Nanobody variants against an Anoxybacillus envelope stress response protein

The target was an Asp23/Gls24 family envelope stress response protein from Anoxybacillus.

Target sequence: MHKPIITIVAMSVQPFDDVILEGVKVYEQQKRLTIHVTVSFKMKQNMLAFCEHIQKQVIDDIYEMTGKEVFAVHLYVRRLVDGKNA

Starting nanobody (VHH), numbered sequentially along the chain: EVQLVESGGRLVRTGGSLRLSCAASGRTSSIYVVGWFRQAPGKEREVVAAIIWSNGNAWHADFVKGRFTISRDNAKNTVYLQMNSLKPEDTAVYYCAARTNSPRPPGWGYWGQGTQVTVSS

The two are predicted to dock like this:
């Protein structure tokens, strides 16, 4: 499997405001990676921009660390946590 | 602010071992990932290994796999790079860097000064 890629994804998403990484699945066809990332995080003012920032960070980190290009990052939000103690 | 200080770089023989340390101070509770980078003369900086602060999950670049191990001691706010089976091509300035859970600065926002590792034949 793609254990090193999964670890990089974990490093990419954790700095975003109490993001909980729920799961990562990696698929590779002909040198192109497709990443499925499931997360939970606190409610944000601009949810779309936040999710796009996560996706970009994953793509950039994988390229910077391994040289591999990512075709797609599919971000799945399992829970949006409301309140102080998430 | 987070401050990082590397130590432990020195001259070692091919096949030898060396442990680098990266001591963190300041807002260390905000650190979420620490990484080791290196830069040899005339080459671009490259990531060597990285570790998630909270759970210790680590990543190592393929060119060091089996030889280098990143580890952490959160009680001491310190990350280590254990370097075994050293080769002349491992000669470089080694830097530690941190990512925090703050959006500013983005990415690898905090860097140490670097520590020189030289591997002789």
């Amino acid at each position: 499997m793609h254990k090193p890629i999964i670890t990089i994804v974990a490093m990419s998403v954790q700095p975003f405001d109490d993001v909980i990484l729920e799961g990562v699945k990696v698929y590779e066809q002909q040198k192109r990676l497709t990443i499925h990332v499931t997360v939970s995080f606190k409610m944000k003012q601009n949810m779309l921009a936040f999710c796009e920032h996560i996706q970009k960070q994953v793509i950039d980190d994988i390229y910077e660390m391994t040289g591999k290009e990512v075709f797609a990052v599919h971000l799945y939000v399992r829970r949006l946590v409301d309140g102080k103690n998430a | 602010e987070v401050q990082l200080v590397e130590s432990g770089g020195r001259l070692v023989r091919t096949g030898g071992s060396l442990r680098l340390s990266c001591a963190a101070s300041g807002r260390t509770s905000s650190i979420y990932v620490v990484g080791w980078f290196r830069q040899a003369p005339g080459k671009e900086r490259e990531v060597v290994a990285a570790i998630i602060w909270s759970n210790g999950n680590a990543w190592h670049a393929d060119f060091v796999k089996g030889r280098f191990t990143i580890s952490r001691d959160n009680a001491k706010n310190t990350v280590y790079l254990q370097m075994n089976s050293l080769k002349p091509e491992d000669t470089a300035v080694y830097y530690c860097a941190a990512r925090t859970n703050s959006p500013r600065p983005p990415g690898w926002g905090y860097w140490g000064q670097g520590t020189q590792v030289t591997v002789s034949s």

All structures, and every judgment that a mutation strengthened, weakened or preserved binding, were computed rather than measured.

Round 1 tested W59L in the binder's CDR2, which was predicted to impair binding. Neither the starting design nor the variant could be placed reliably on the target, so the cost of trading a broad aromatic ring for a smaller aliphatic side chain could not be traced to a contact. The starting design remained the parent sequence, the one on which the next mutations were made.

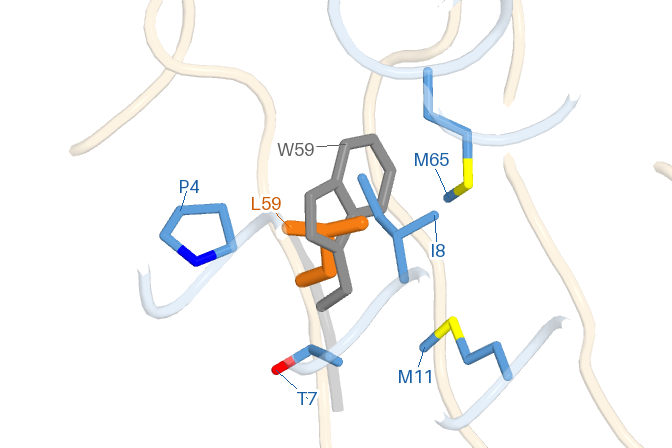
W59L near target Pro4, Thr7, Ile8, Met11 and Met65, with the old side chain in gray, the new one in orange and target residues in blue. Only one of the repeated predictions is pictured each time, with dashes for its possible hydrogen bonds; the text goes by what most predictions agree on, which may be fewer bonds.

Round 2 combined I51G in CDR2 with N101H in CDR3, and predicted binding was essentially unchanged. One mutation removed a hydrophobic side chain, and the other replaced a polar amide with a larger ring. The binder's position stayed uncertain, and neither mutation was kept.

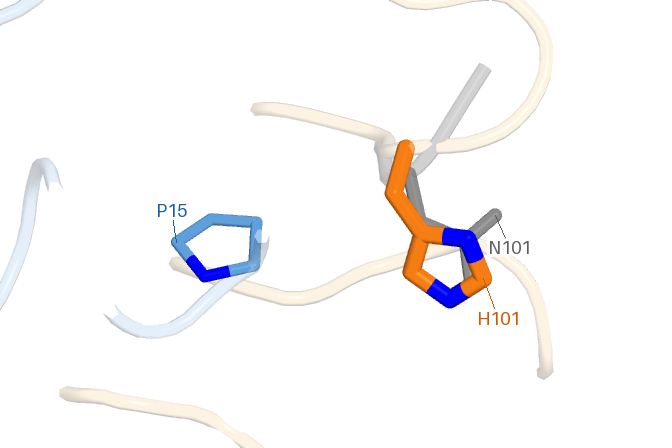
N101H beside target Pro15, with the old binder laid onto the new pose.

In round 3, the set of Y32V in CDR1, W59Y in CDR2 and R99T in CDR3 was computed to be unfavorable. All three side chains became smaller, and a positive charge was removed. With no dependable model of the complex, the loss could not be assigned to any one of them. The parent sequence was retained.

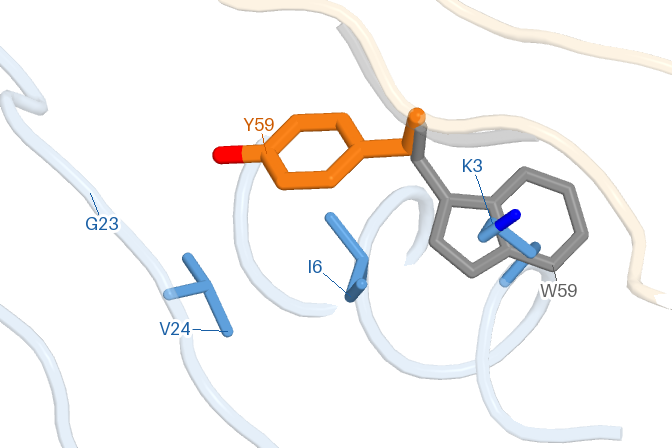
W59Y with target Lys3, Ile6, Gly23 and Val24, the old binder superimposed on the new pose.

Round 4 paired W59D with the CDR3 mutation W108Y, and the variant was predicted to bind more weakly. It had no well-defined interface either and was dropped. Leucine, tyrosine and aspartate at binder position 59 had now all appeared in poorer variants, suggesting a preference for tryptophan, although only leucine had been tested alone.

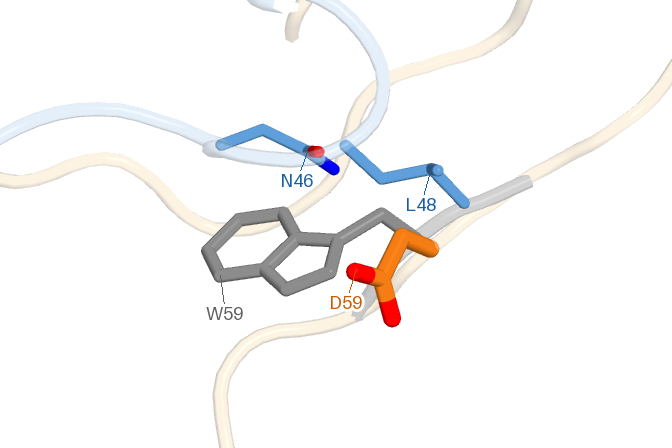
W59D with target Asn46 and Leu48, the old binder superimposed on the new pose.

Round 5 introduced Y32Q and the CDR2 mutation I52F, which together were predicted to diminish binding. The pair took an aromatic ring out of one loop and put one into another, but no trustworthy contacts were available to explain the result. The parent sequence stayed as it was.

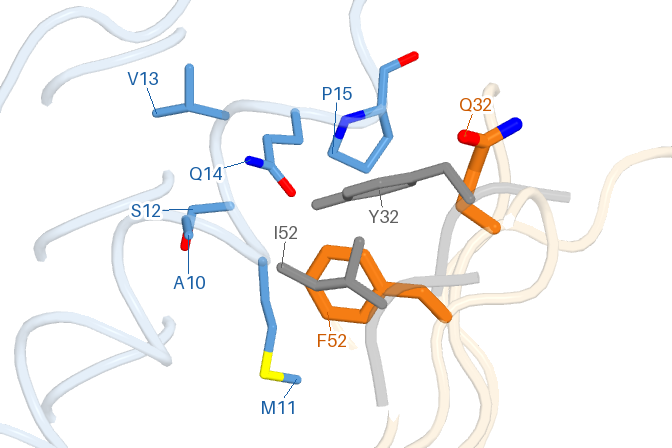
Y32Q and I52F alongside the target stretch from Ala10 to Pro15.

Round 6 made the single mutation N101A, and predicted binding was much stronger. The nanobody now took up a well-defined position, with its Ala101 grazing target Pro15 and Asp17 in the loop that follows the Met11 helix. So light a contact seemed unlikely to supply the gain directly. More plausibly, a small methyl group let CDR3 settle against the target loop in a way that asparagine did not, nor histidine when paired with I51G. This variant became the parent sequence.

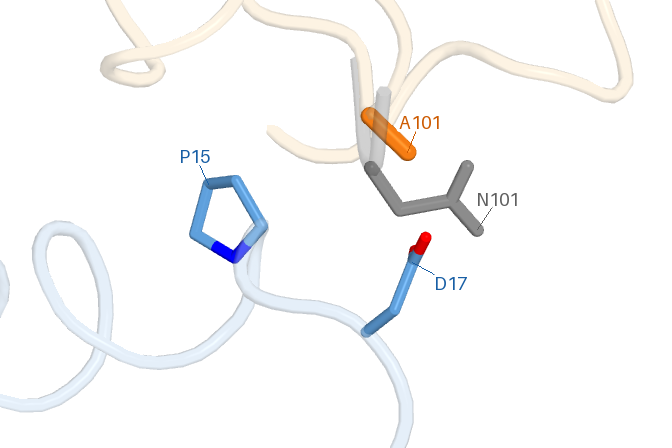
N101A next to target Pro15 and Asp17.

Round 7 added Y32P, I52L and T100K, a combination predicted to boost binding greatly. In the binder, Tyr32 had rested against target Gln14 and Pro15, whereas Pro32 met only Pro15. Leu52 kept the contact that Ile52 had made with target Met11 and extended it to Ala10, perhaps because leucine, branching farther from the backbone, fitted this nonpolar helix surface better. Lys100, like the threonine before it, only brushed target Pro15.

The contacts of CDR3 also shifted. Binder Ser102 gained a backbone-to-backbone hydrogen bond with target Asp17, and binder Arg104 and Pro105 came to lie against target His53 and Pro15, respectively, while binder Pro106 left target Phe16. The round did not separate the three mutations, and all were carried forward.

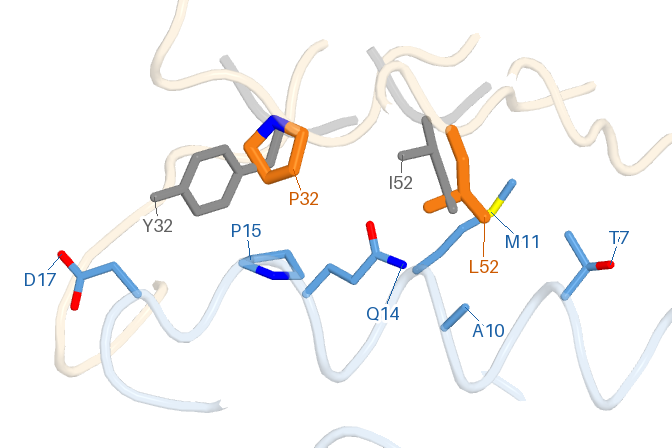
I52L and Y32P with target Thr7, Ala10, Met11, Gln14, Pro15 and Asp17.

In round 8, L52K was computed to be strongly unfavorable. Binder Leu52 had covered target Ala10 and Met11, and with lysine there the nanobody no longer had a reliable placement. A likely reason was the cost of burying a charged amine against nonpolar side chains. Leucine was kept.

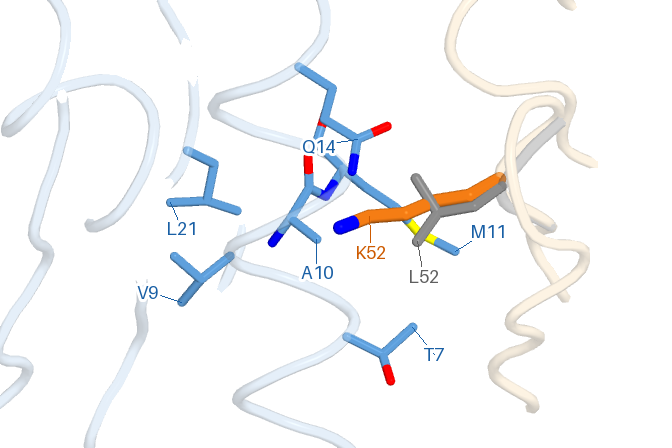
L52K laid onto the parent's pose, among target Thr7, Val9, Ala10, Met11, Gln14 and Leu21.

Round 9 tried L52I, S54T and W108Y, and the variant was predicted to bind far more weakly. In the parent sequence, Leu52 lay on the target helix, Ser54 hydrogen-bonded to target Gln14, and Trp108 made marginal contact with target Glu64. Although each substitution was conservative, the modelled complex became uncertain and the set was discarded. Isoleucine at 52 had been compatible with a defined interface in round 6, so that reversion was probably not the whole explanation.

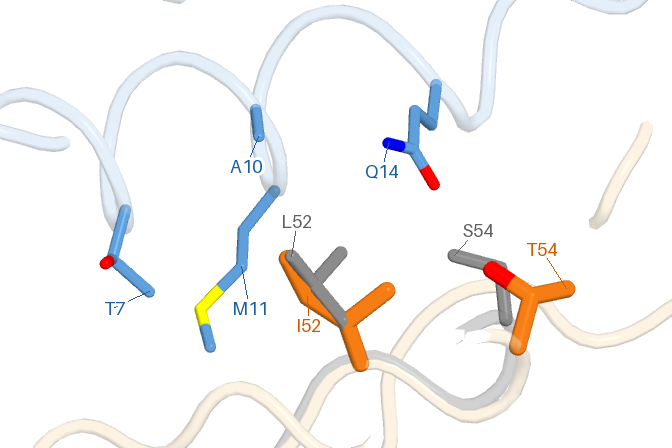
L52I and S54T overlaid on the parent's pose, with target Thr7, Ala10, Met11 and Gln14.

Round 10 tested R99V alone, which was predicted to impair binding severely. Binder Arg99 had donated a hydrogen bond to the backbone of target Met11, lain against Pro15 and formed a salt bridge with Asp61. Valine has neither the reach nor the charged, hydrogen-bonding tip to link those sites, which probably explained why no credible binding mode remained. Arginine stayed.

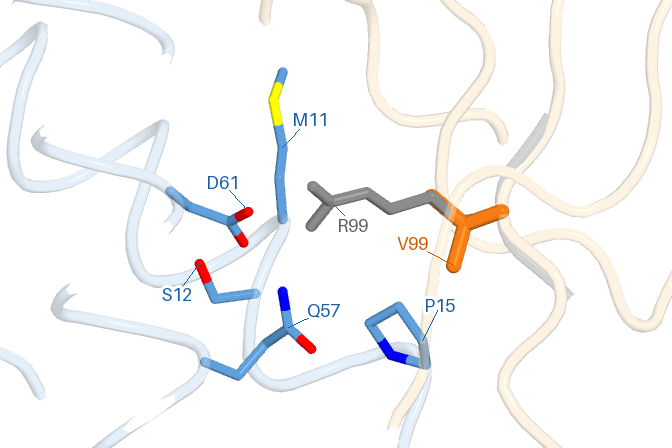
R99V overlaid on the parent's pose, with target Met11, Ser12, Pro15, Gln57 and Asp61.

With A101L and S102R in round 11, predicted binding was much weaker. The complex remained well defined, with binder Leu101 pressing on target Asp17 and binder Arg102 forming a salt bridge to it. However, the main-chain hydrogen bonds from Ser102 to target Pro15 and Asp17 disappeared. Binder Arg104 also lost target His53, and binder Pro105 lost target Pro15 and Phe16, while the neighbouring Pro106 regained Phe16. The bulkier pair appeared to displace CDR3 from a close backbone fit, a loss that a new salt bridge did not repay. Neither mutation was kept.

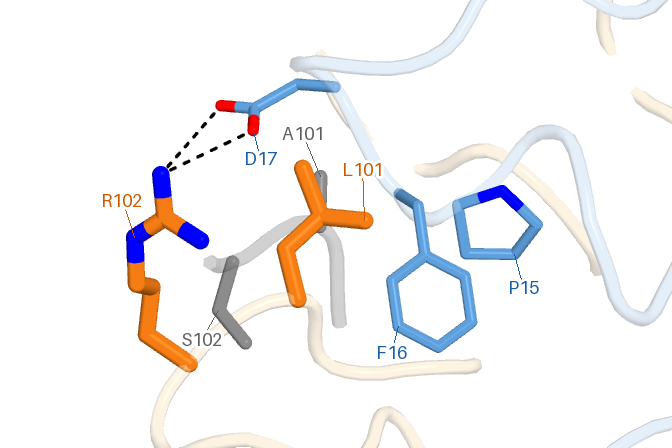
S102R and A101L with target Pro15, Phe16 and Asp17, the old binder laid onto the new pose.

Round 12 brought together P32S, L52N and S54I, which were predicted to diminish binding sharply. Polar side chains replaced the nonpolar ones facing target Pro15, Ala10 and Met11, while isoleucine removed the hydroxyl suited to target Gln14. Any of these mismatches could have contributed, and the variant could not be positioned with confidence. The parent sequence was unchanged.

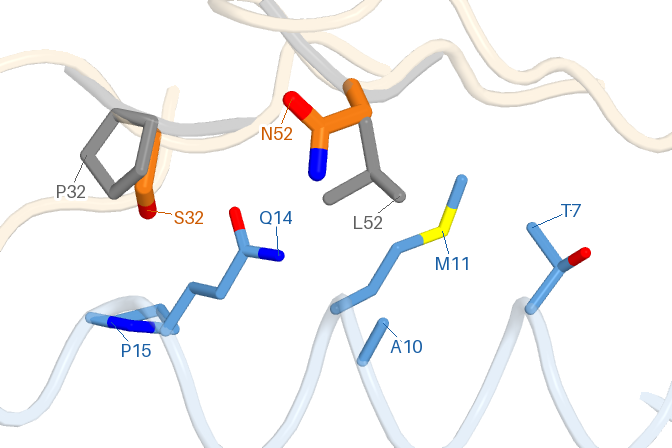
L52N and P32S placed on the parent's pose, near target Thr7, Ala10, Met11, Gln14 and Pro15.

In round 13, S54N with P103N was computed to be unfavorable. Binder Asn54 preserved the hydrogen bond to target Gln14. Binder Pro103 had skimmed target Phe16, Asp17 and Phe50, and Asn103 added equally faint contacts with Asp18 and His53. Further along CDR3, Pro105 replaced Arg104 against target His53, and Pro106 replaced Pro105 against target Pro15 and Phe16. This slippage suggested that the rigid Pro103 had helped to hold the loop's shape, though its effect was not isolated. Both mutations were dropped.

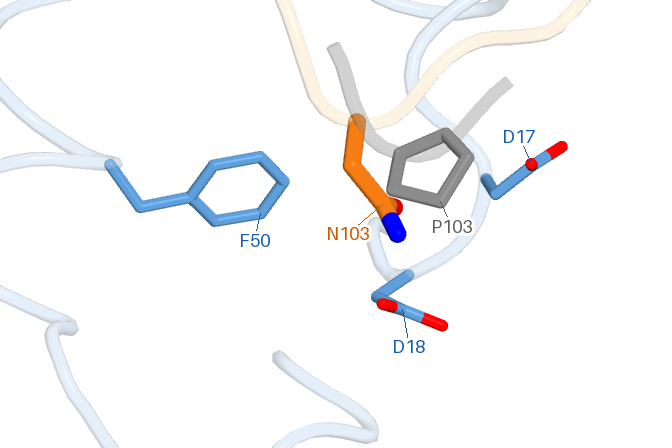
P103N near target Asp17, Asp18 and Phe50.

Round 14 made the reversion K100T, and the variant was predicted to bind more weakly. Either residue made only glancing contact with target Pro15, so the differences lay elsewhere. Binder Arg99 and Pro105 no longer rested on Pro15, and Ser102 lost its backbone-to-backbone bond with target Asp17. New contacts from binder Leu52 to target Gln14 and from binder Pro106 to target Gln57 evidently did not compensate. This isolated a benefit of Lys100, probably an indirect one through CDR3 conformation, and lysine was retained.

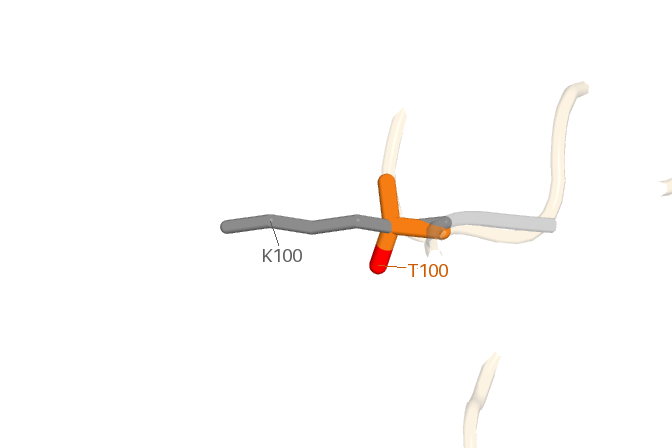
K100T, with no target residue close enough to be drawn.

Round 15 changed CDR2 with I51F, S54I and W59K, and predicted binding was far weaker. In the parent sequence, Ile51 had just reached target Met11, Ser54 had bonded to Gln14, and Trp59 had lain across Pro4, Ile8 and Met65. That hydrophobic patch would be expected to suit an indole ring better than a charged lysine, in keeping with the earlier replacements of Trp59. The variant gave no reliable complex in which to separate the three effects, and it was set aside.

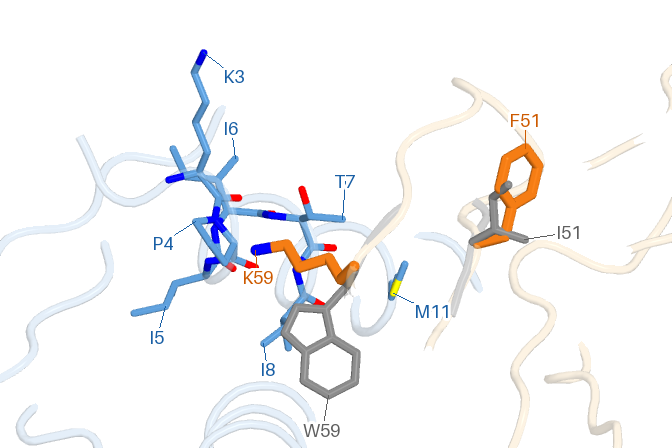
W59K and I51F placed on the parent's pose, with target Lys3 through Ile8 and Met11.

Round 16 combined P32K with the CDR2 mutation A58Q and was predicted to improve binding. Binder Pro32 had contacted only target Pro15, whereas Lys32 lay along both Gln14 and Pro15, and binder Leu52 also gained contact with Gln14. Gln58, like the alanine it replaced, scarcely met target Thr7. The contacts pointed to the long aliphatic stem of lysine as a useful packing surface, but neither mutation was tested alone. Both entered the parent sequence.

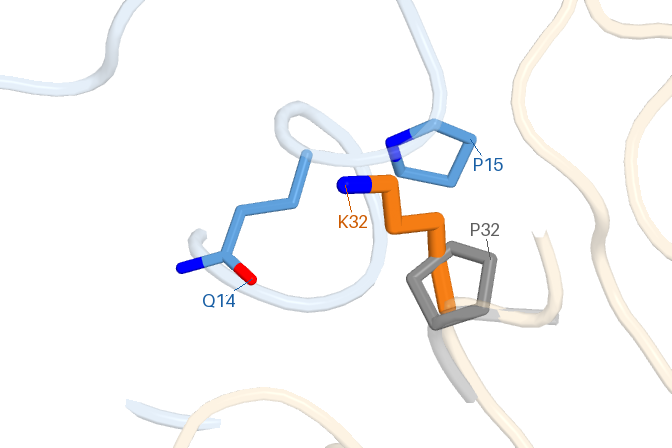
P32K beside target Gln14 and Pro15.

In round 17, K32N and A101K were together predicted to impair binding. Binder Asn32 still lay against target Gln14 and Pro15, and binder Lys101 exchanged alanine's light touch for packing against Pro15 and a hydrogen bond to the Gln14 backbone. These contacts did not account for the decline, although it was consistent with a preference for a small residue at 101. The parent sequence was retained.

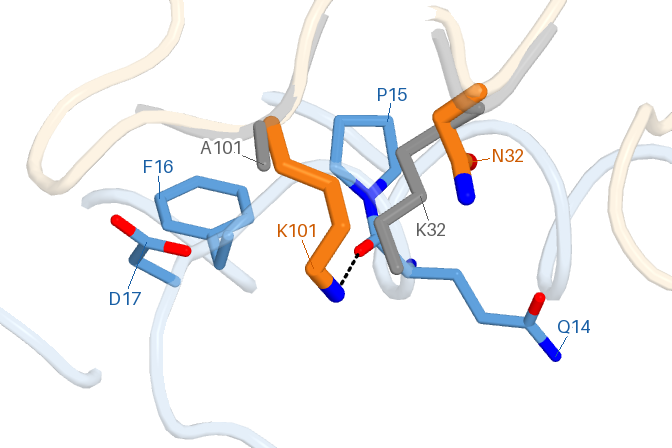
K32N and A101K with target Gln14, Pro15, Phe16 and Asp17.

Round 18 tested S54G with R99Q, a pair computed to be highly unfavorable. Glycine removed the binder hydroxyl facing target Gln14. Glutamine can still donate hydrogen bonds, but it is shorter than arginine and neutral, so it could not reproduce the salt bridge to target Asp61. Either loss might explain why the nanobody's placement became uncertain, and neither mutation was kept.

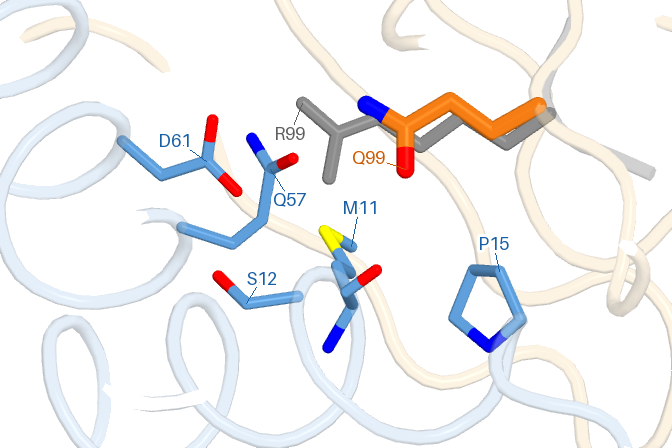
R99Q laid onto the parent's pose, with target Met11, Ser12, Pro15, Gln57 and Asp61.

The best design overall was the round 16 variant, which differed from the start by Y32K, I52L, A58Q, T100K and N101A. It was predicted to bind far more tightly than the starting nanobody, through a confidently modelled interface.

Final sequence: EVQLVESGGRLVRTGGSLRLSCAASGRTSSIKVVGWFRQAPGKEREVVAAILWSNGNQWHADFVKGRFTISRDNAKNTVYLQMNSLKPEDTAVYYCAARKASPRPPGWGYWGQGTQVTVSS

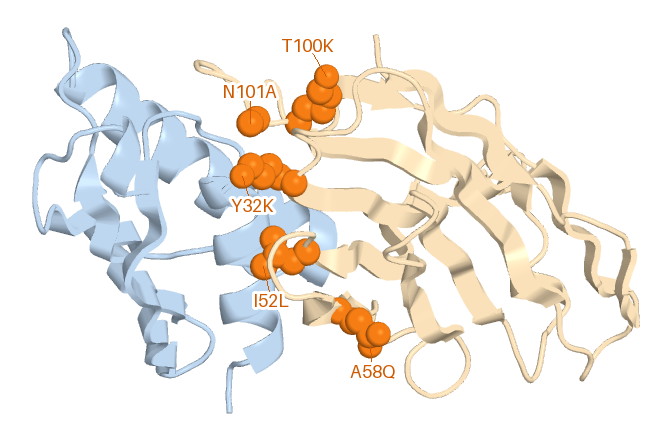
The whole final complex, with the target in pale blue, the binder in pale orange and the side chains that differ from the start as orange spheres.

Taken together, the predictions favored a binder that covered the target's nonpolar helical surface with hydrophobic side chains. Binder Val33, Ala50 and Leu52 gathered around target Met11, with Leu52 also reaching Ala10 and Gln14. Binder Trp59 spanned target Pro4, Ile8 and Met65, and the framework residue Val47 joined it at Met65. Positions 33, 47 and 50 were never varied, so their roles rested on the modelled structure alone.

Around that surface, the predictions favored arginine at binder position 99 to link the target's Met11 backbone, Pro15 and Asp61, and a small hydrogen-bonding serine at 54 for target Gln14. Lysine at 32, tested only alongside Gln58, lay along target Gln14 and Pro15. The target loop from Pro15 to Asp17 was best met by a close-fitting CDR3, with a small Ala101, backbone hydrogen bonds from Ser102 and the ring of Pro105 against target Pro15 and Phe16. Lys100, and possibly Pro103, appeared to support that fit indirectly.

The predictions argued against charged or polar residues at binder position 52, against replacing Trp59 or Arg99, and, on the evidence of combined mutations, against altering Ser54 or adding bulk at 101 and 102. New side-chain contacts were not favored when they came at the expense of the backbone pairing between CDR3 and the target loop.